Mutating an antibody Fv against a streptococcal H-like protein

The target is the glycine cleavage system H-like protein from Streptococcus: MAKVANSLLITKEDNLYRISMTPELQDVLGNIAYIDFTEEDNIDVDDSLLNLESSKAVMELTSPLAGTIVSRNDEASANPDLLNQTDASKNWIVLLDNVDQAAFDALDNAKN

The starting Fv, with heavy chain (HC) and light chain (LC) each numbered sequentially: VH: QVQLQESGPGLVKPSQTLSLTCSFSGFRRSISSFILGWIRQPSGKGLEWLAYILPSDRKYYNPSLKSRLTISKDTSKNQVSLKITSVTAADTAVYFCARTVDGYFAYWGQGTLVTVSS VL: DIQMTQSTSSLSASVGDRVTITCRASQRLNNFLAWYQQKPGKAVKLLIYYASELRSGVPSRFSGSGSGTDYTLTISSLQQEDFATYFCQQAIELPPTFGQGTKLEIK

Predicted starting complex, target first:
Amino acid sequence: MAKVANSLLITKEDNLYRISMTPELQDVLGNIAYIDFTEEDNIDVDDSLLNLESSKAVMELTSPLAGTIVSRNDEASANPDLLNQTDASKNWIVLLDNVDQAAFDALDNAKN
Amino acid sequence: QVQLQESGPGLVKPSQTLSLTCSFSGFRRSISSFILGWIRQPSGKGLEWLAYILPSDRKYYNPSLKSRLTISKDTSKNQVSLKITSVTAADTAVYFCARTVDGYFAYWGQGTLVTVSS
Amino acid sequence: DIQMTQSTSSLSASVGDRVTITCRASQRLNNFLAWYQQKPGKAVKLLIYYASELRSGVPSRFSGSGSGTDYTLTISSLQQEDFATYFCQQAIELPPTFGQGTKLEIK
């Protein structure tokens, strides 16, 4: 079950919600050089998830969902090019807990 | 309620340095996690992006003005500042501060007019 | 730099009218485009992001459409408070660039 919001991919995995890069966002950004995750665990809709800098752009990426960050892709802090990859095990950003299912269900469906 | 408020000198003489400050209030989070910037609009003309400052303290400037611009922030005061050196009449504009989110300017101040005149 | 062009600088309309404002980019944007509303002395307001996504709190009479290089903002039934200047912005690369604006005036 996959949703798209804020140019990010959101998938439900058991009781957790995974937020990942989309091909569209990766294409806009190009080569990602720096990322900086939020230190906040409890987030609301539109709170910052990370800041990133790439060859083409700088972006503050925000969460389309409220919840609690239970895991961050910390490997990407040292190796930002992981976020440029198509492999879902590499290009994820955070895992959220305590997400309202109705809020997730209201997001637009991802193509495919 | 989120508010960004610009403060500037109103009138600046040619060749002087223009200094602007933007105060942020109403956000649940400190500005230390935000990408903040400045945009200007000369009278009757389009908007021109000037600068960004990142949480990392890295800075990006419009190449057309880069040698004259300095952006800085004071996270303890929730403030961002911009300086423009060696101003001319071409620098007369309304100056806006803003926060960019997902590449879009989601939050703007109401703007402050700065006039460069003898 | 990506050039953003709004071919109409001023447009007259009446309350209740359907209004369209166009924006053209010098290269494809992959829908990374925003629309803003500007009123004198007021903070600029983000209306539409990602070409067609309505920002929370923006009335549903506003909509965005388009793809590639050509984008449109539509106001389905113009209200008194909608008389303002509207401009687009590309969010695909630095420097961020804006259309010159379309001023919507009361007829």
């Amino acid at each position: 079950m996959a949703k798209v919001a804020n140019s990010l991919l959101i998938t439900k995995e058991d009781n957790l919600y995974r937020i990942s890069m989309t091909p569209e966002l990766q294409d806009v950004l190009g080569n990602i050089a720096y990322i900086d995750f939020t230190e906040e665990d409890n987030i609301d809709v539109d709170d910052s998830l990370l800041n990133l800098e790439s060859s083409k752009a700088v972006m503050e990426l925000t969460s389309p969902l409220a919840g609690t960050i239970v895991s961050r892709n910390d490997e990407a802090s040292a190796n930002p090019d992981l976020l440029n990859q198509t492999d879902a095990s590499k290009n994820w950003i955070v895992l959220l807990d305590n997400v309202d299912q109705a809020a997730f269900d209201a997001l637009d469906n991802a193509k495919n | 309620q989120v508010q960004l408020q610009e403060s500037g000198p109103g009138l600046v003489k040619p060749s002087q340095t223009l200094s602007l400050t933007c105060s942020f209030s109403g956000f649940r989070r400190s500005i230390s996690s935000f990408i903040l910037g400045w945009i200007r609009q000369p009278s009757g003309k389009g908007l021109e992006w000037l600068a960004y400052i990142l949480p990392s303290d890295r800075k990006y400037y419009n190449p057309s003005l880069k040698s004259r611009l300095t952006i800085s922030k004071d996270t303890s005061k929730n403030q961002v500042s911009l300086k423009i050196t060696s101003v001319t009449a071409a620098d007369t504009a309304v100056y806006f501060c803003a926060r960019t989110v997902d590449g879009y300017f989601a939050y703007w101040g109401q703007g402050t007019l700065v006039t460069v005149s003898s | 730099d990506i050039q953003m062009t709004q071919s109409t600088s001023s447009l007259s309309a009446s309350v209740g009218d359907r209004v369209t404002i166009t924006c053209r980019a010098s290269q494809r944007l992959n829908n990374f485009l925003a629309w803003y509303q500007q009123k004198p002395g007021k903070a600029v307001k983000l209306l539409i992001y990602y070409a067609s996504e309505l920002r929370s709190g923006v009335p549903s009479r506003f909509s965005g459409s388009g793809s590639g290089t050509d984008y449109t903002l539509t106001i389905s039934s113009l209200q008194q408070e909608d008389f303002a200047t509207y401009f687009c912005q590309q969010a695909i690369e630095l420097p961020p660039t804006f259309g010159q604006g379309t001023k919507l005036e009361i007829k």

All structures and binding outcomes here are computed predictions, with no measurements behind them.

What does HC L54H, in CDR-H2, do to the starting design?

Result: The mutation is predicted to be harmful, so the starting design remains the parent, the best design so far. Leucine rests against target E53 and V58. Histidine keeps V58 but trades E53 for target Y34, which HC S56 now also touches. A nonpolar side chain may fit better across these strand residues.

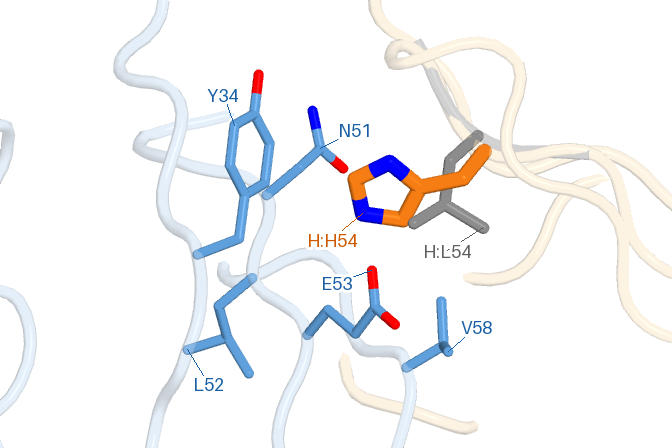
HC L54H, with the old side chain in gray, the new one in orange, and target Y34, N51, E53 and V58 in blue. These views use one predicted model apiece and draw its polar contacts as dashes; the text follows the consensus of the predictions, so the two can differ.

How does HC R58N, in the same loop, fare?

Result: It is predicted to be very harmful and is dropped. Arginine lies against target Y34 and forms a salt bridge with target E53. The shorter, uncharged asparagine still touches and hydrogen-bonds to E53, but loses the bridge and Y34. Both reach and charge probably matter here.

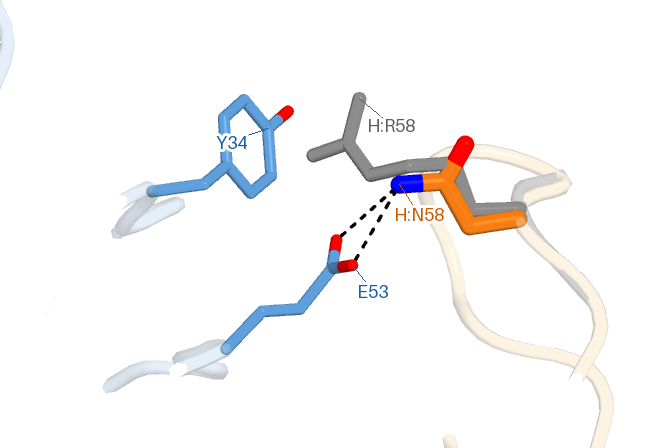
HC R58N beside target Y34 and E53.

What happens when LC I92D puts an acid in CDR-L3?

Result: This variant is predicted to be strongly harmful, and the parent stays. Isoleucine makes a hydrophobic contact with V28 on a target helix, whereas aspartate only grazes target V28 and A57. A carboxylate is costly to remove from water, and this nonpolar patch likely offers little in return.

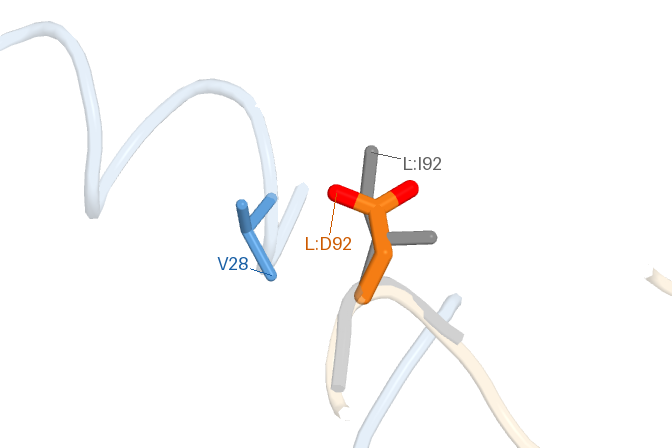
LC I92D beside target V28.

What is the effect of LC E53A, in CDR-L2?

Result: The change is predicted to be harmless, but it brings no gain and is not kept. The LC glutamate sits near another negative charge, target D108, while alanine makes no lasting contact with the target. Any repulsion between the acids appears to cost little.

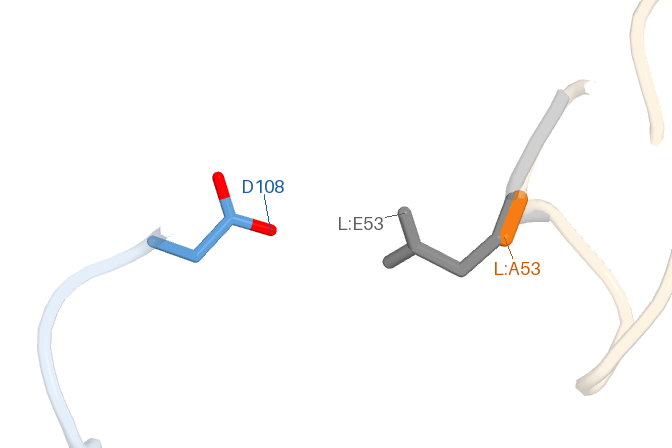
LC E53A near target D108.

How does HC P55H, in CDR-H2, compare with the parent?

Result: Predicted to be helpful, this variant becomes the new parent. Proline simply leans on target N51. Histidine touches and hydrogen-bonds to target D36, and its backbone hydrogen-bonds to N51. Unlike proline, histidine has hydrogen-bond donors in both backbone and side chain, which may suit these polar strand residues.

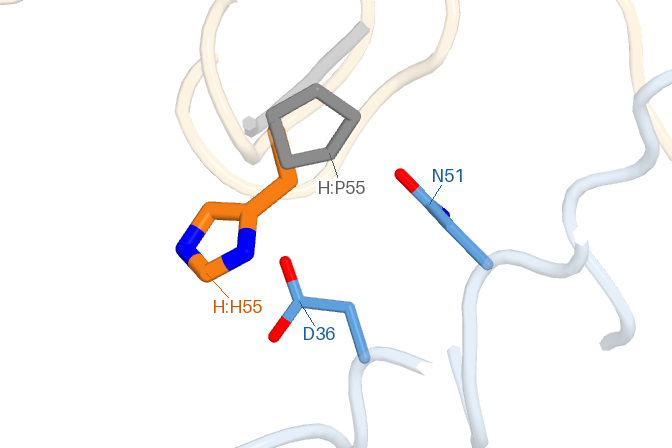
HC P55H with target D36 and N51.

What comes of LC I92V, in CDR-L3?

Result: Valine is predicted to be helpful and joins HC H55 in the parent. It sits against target V28 as isoleucine did, and elsewhere HC R29 settles against its salt-bridge partner, target D47. Taken with the aspartate variant, this suggests a preference for a nonpolar side chain, though the local contacts do not explain why the smaller one does better.

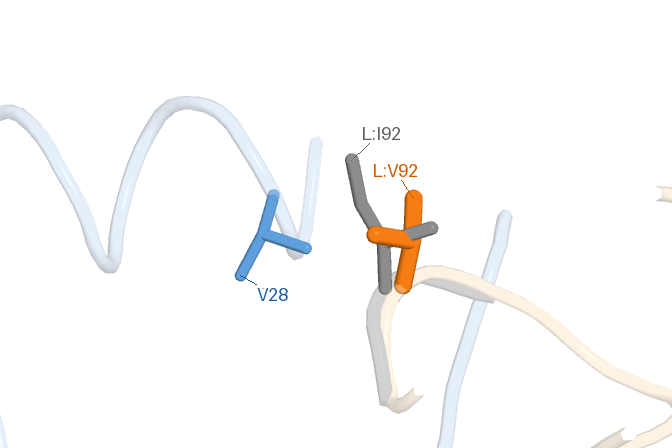
LC I92V beside target V28.

What if HC H55P returns proline to CDR-H2 in this parent?

Result: The reversal is predicted to be harmful, so histidine stays. Proline touches target N51 but gives up the backbone hydrogen bond to it, along with the interactions with target D36. Those polar contacts seem to count in this parent too.

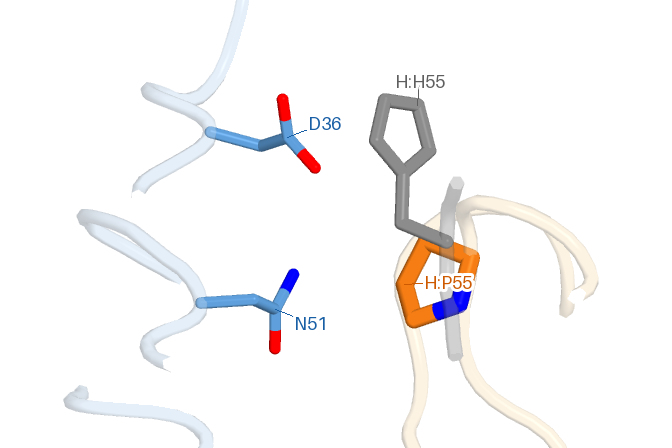
HC H55P with target D36 and N51.

What does HC R29I do in CDR-H1?

Result: The mutation is predicted to be very harmful and is discarded. Arginine forms salt bridges with target E40 and D47 and hydrogen-bonds to the backbone of target N42, while isoleucine finds no stable contact. Neighboring HC R28 also loses its bridges to target D44 and D47. New contacts from HC S33 to target L50 and from the HC F34 backbone to target N51 suggest that CDR-H1 shifts. The damage may come from both positions letting go of the acidic target loop together.

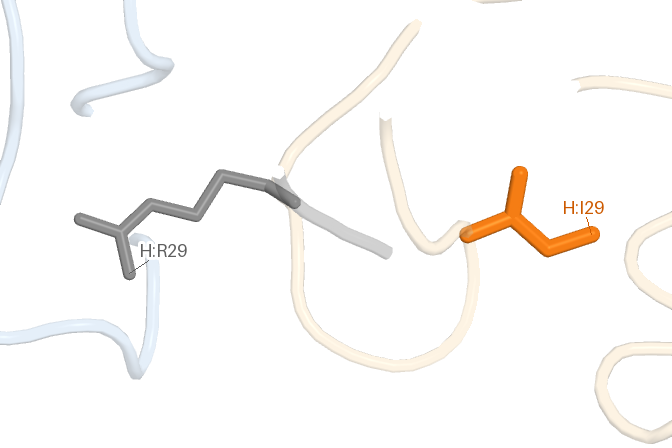
HC R29I, with the old binder overlaid on the new pose and no target residue close enough to draw.

How does HC D102L, in CDR-H3, turn out?

Result: Leucine is predicted to be helpful and is carried forward with HC H55 and LC V92. The main-chain hydrogen bond with target E60 survives. Aspartate's hydrogen bond to the backbone of target T62 goes, and leucine instead nestles against target N6 and L61. The gain could come from that packing or from removing a negative charge near an acidic surface.

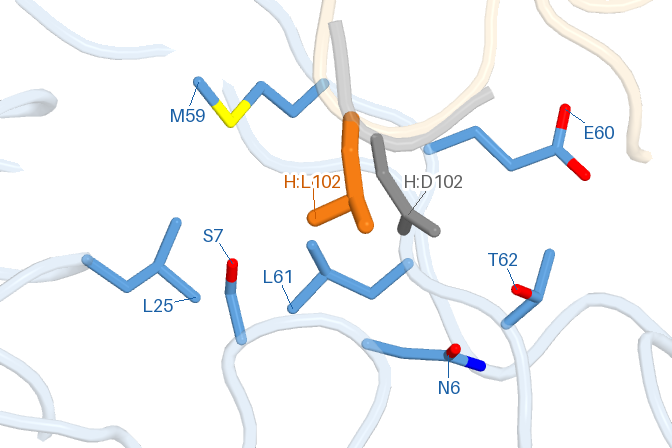
HC D102L among target N6, E60, L61 and T62.

What follows from LC Y50N, in CDR-L2?

Result: This swap is predicted to be harmful, and tyrosine is retained. The ring only brushes target S7 and E24, whereas asparagine hydrogen-bonds to S7. HC L102 also gains contact with S7, but LC V92 loses its hold on target V28. That lost hydrophobic contact may outweigh the new bond.

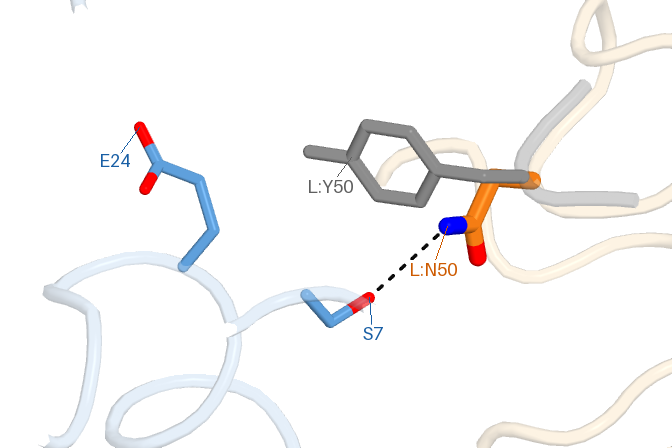
LC Y50N near target S7 and E24.

What does HC H55P do now that the parent carries HC L102?

Result: This time proline is predicted to be harmless, though with no gain the parent keeps histidine. The contacts with target D36 and the backbone bond to target N51 again give way to simple packing against N51, and the HC S56 backbone loses its bond to D36 as well. The contacts do not explain the milder outcome, but the value of histidine seems to depend on the rest of the design.

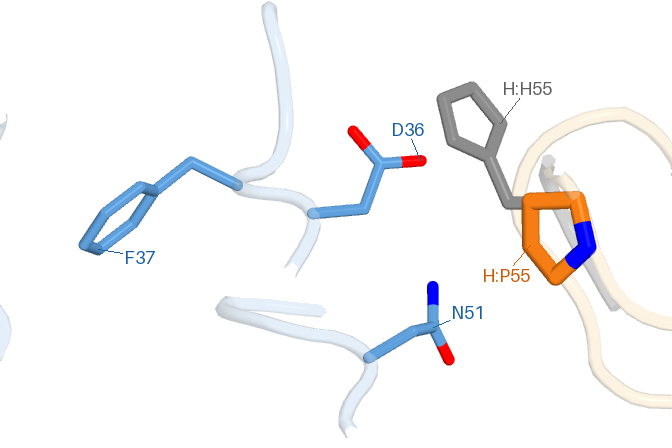
HC H55P with target D36, F37 and N51.

What happens with HC R29G, in CDR-H1?

Result: Glycine is predicted to be harmless, and the parent is unchanged. The salt bridges to target E40 and D47 and the bond to target N42 vanish, as they did with isoleucine, but HC R28 keeps its contacts. HC R29 therefore looks dispensable in this parent. The isoleucine penalty may reflect a branched side chain disturbing the loop, although the two variants came from different parents.

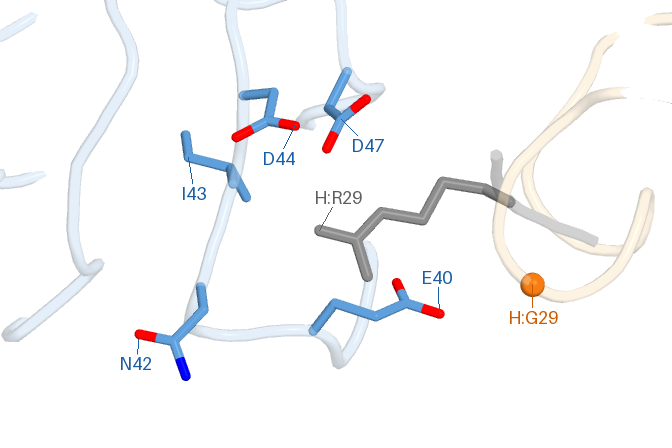
HC R29G facing target E40, N42, D44 and D47.

How does the design respond to LC F32Y, in CDR-L1?

Result: The added hydroxyl is predicted to be harmful, so phenylalanine stays. Its ring lies against E24, L25 and V28 on the target helix, while tyrosine holds L25 and V28 but loses E24. This largely nonpolar site may not easily accommodate a polar tip on the ring.

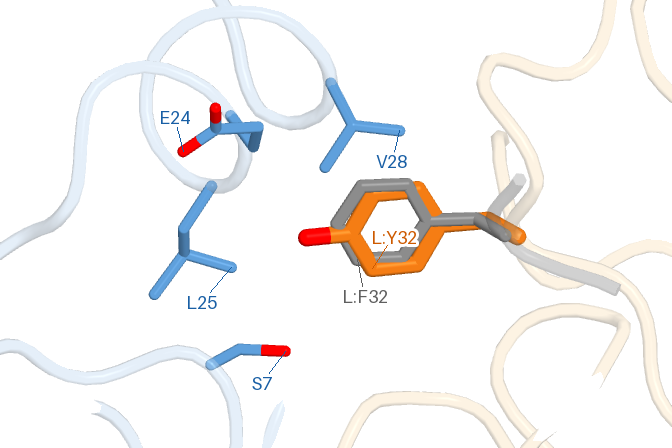
LC F32Y with target S7, E24, L25 and V28.

What about LC N30S, in the same loop?

Result: The effect is predicted to be neutral, and the mutation is not adopted. Asparagine hydrogen-bonds to target D27, which the shorter serine scarcely reaches, while LC F32 picks up contact with target S7. The lost bond may be worth little, or the new contact may offset it.

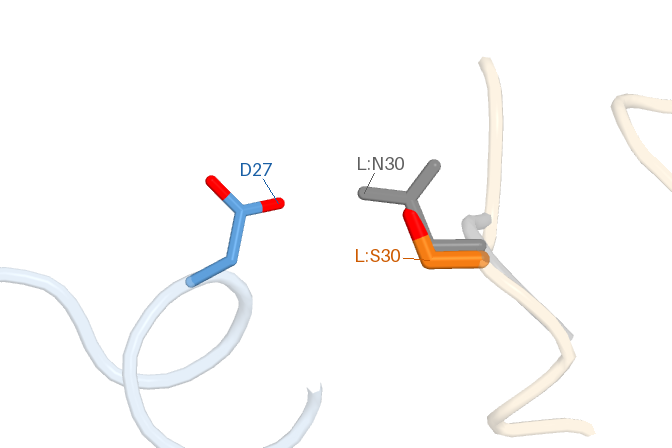
LC N30S beside target D27.

What does LC A91G change in CDR-L3?

Result: Removing the methyl group is predicted to be harmless, with no gain to carry forward. Alanine lightly touches target V28 and M59, and glycine is just as marginal against target A57 and M59. Nearby, LC N30 meets target V28 and LC F32 meets target S7, while LC E93 parts from target K56. These small shifts appear to balance.

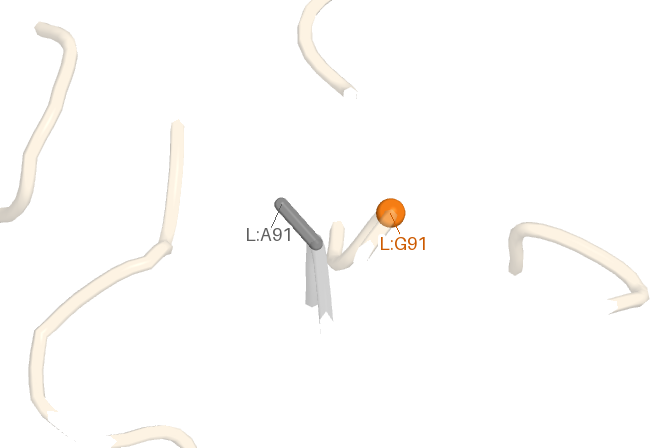
LC A91G, with no target residue close enough to draw.

How does HC S56K, in CDR-H2, fare?

Result: Lysine is predicted to be neither helpful nor harmful, so serine remains. Serine hydrogen-bonds through its backbone to target D36, whereas lysine lies against D36 and forms a salt bridge with it. Meanwhile HC H55 loses its backbone bond to target N51. The new charge pair may only repay what is lost.

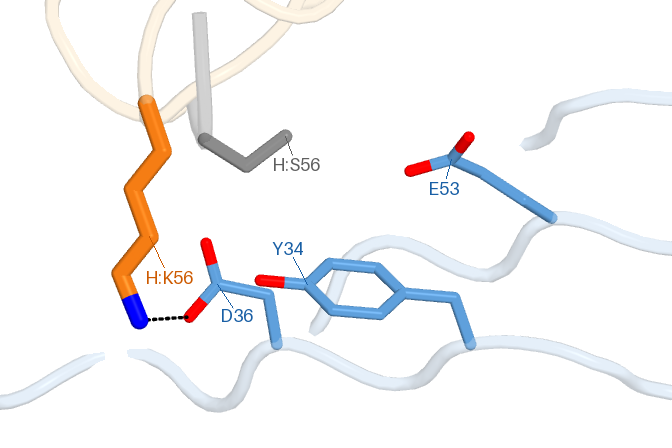
HC S56K with target Y34, D36 and E53.

What is the effect of HC L102N, in CDR-H3?

Result: Asparagine is predicted to be harmless but no better, and the parent keeps leucine. Contact with target N6 and the main-chain bond with target E60 persist, while packing against target L61 gives way to hydrogen bonds with the backbone and side chain of target T62. Asparagine resembles an uncharged aspartate yet matches leucine, so the earlier gain probably owes more to losing the charge than to adding hydrophobic bulk.

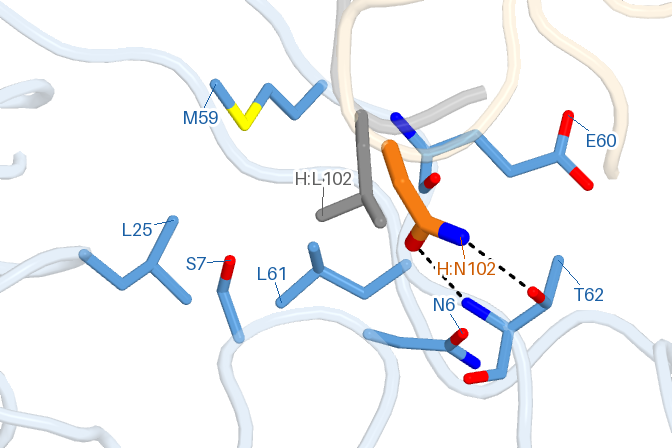
HC L102N among target N6, E60, L61 and T62.

Which design comes out best overall?

The Fv carrying HC P55H, HC D102L and LC I92V is predicted to be far better than the start, with a confidently modeled interface. Its sequence is: VH: QVQLQESGPGLVKPSQTLSLTCSFSGFRRSISSFILGWIRQPSGKGLEWLAYILHSDRKYYNPSLKSRLTISKDTSKNQVSLKITSVTAADTAVYFCARTVLGYFAYWGQGTLVTVSS VL: DIQMTQSTSSLSASVGDRVTITCRASQRLNNFLAWYQQKPGKAVKLLIYYASELRSGVPSRFSGSGSGTDYTLTISSLQQEDFATYFCQQAVELPPTFGQGTKLEIK

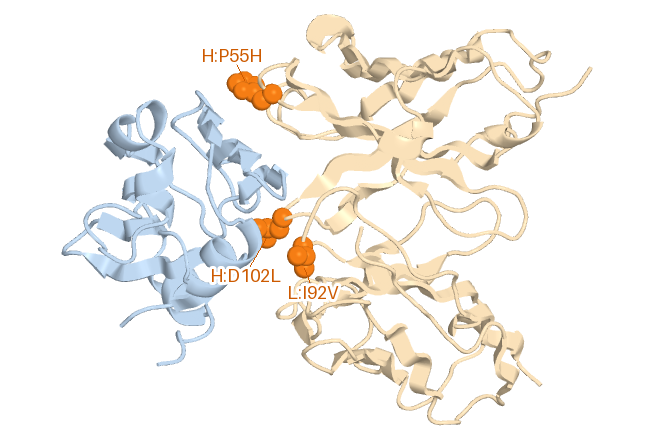
The final complex, with the target in pale blue, the binder in pale orange and the side chains that differ from the start as orange spheres.

What does this target want from a binder?

Along the target's acidic strands, the predictions favor a long, positive arginine at HC 58 to reach target Y34 and E53, and leucine over histidine at HC 54. They favor an uncharged residue at HC 102, leucine or asparagine, with its backbone paired to target E60. Histidine at HC 55, bonded to target D36 and N51, is preferred to proline, though its advantage fades once HC L102 is present.

Against the target helix around L25 and V28, the predictions favor nonpolar side chains: phenylalanine at LC 32 and valine at LC 92. Tyrosine at nearby LC 50 does better than asparagine despite its light contact. At the acidic target loop, keeping HC R28 engaged may matter more than keeping HC R29. The modeled interface also includes HC I35, Y52, Y60 and R99 and the backbone of LC L94, whose preferences are untested.

The changes to avoid, by these predictions, are an aspartate at LC 92 or HC 102, a short neutral residue at HC 58, a hydroxyl on the LC 32 ring and isoleucine at HC 29. LC 30, LC 53, LC 91 and HC 56 tolerate the mutations tried, and a new hydrogen bond or salt bridge does not by itself ensure better predicted binding.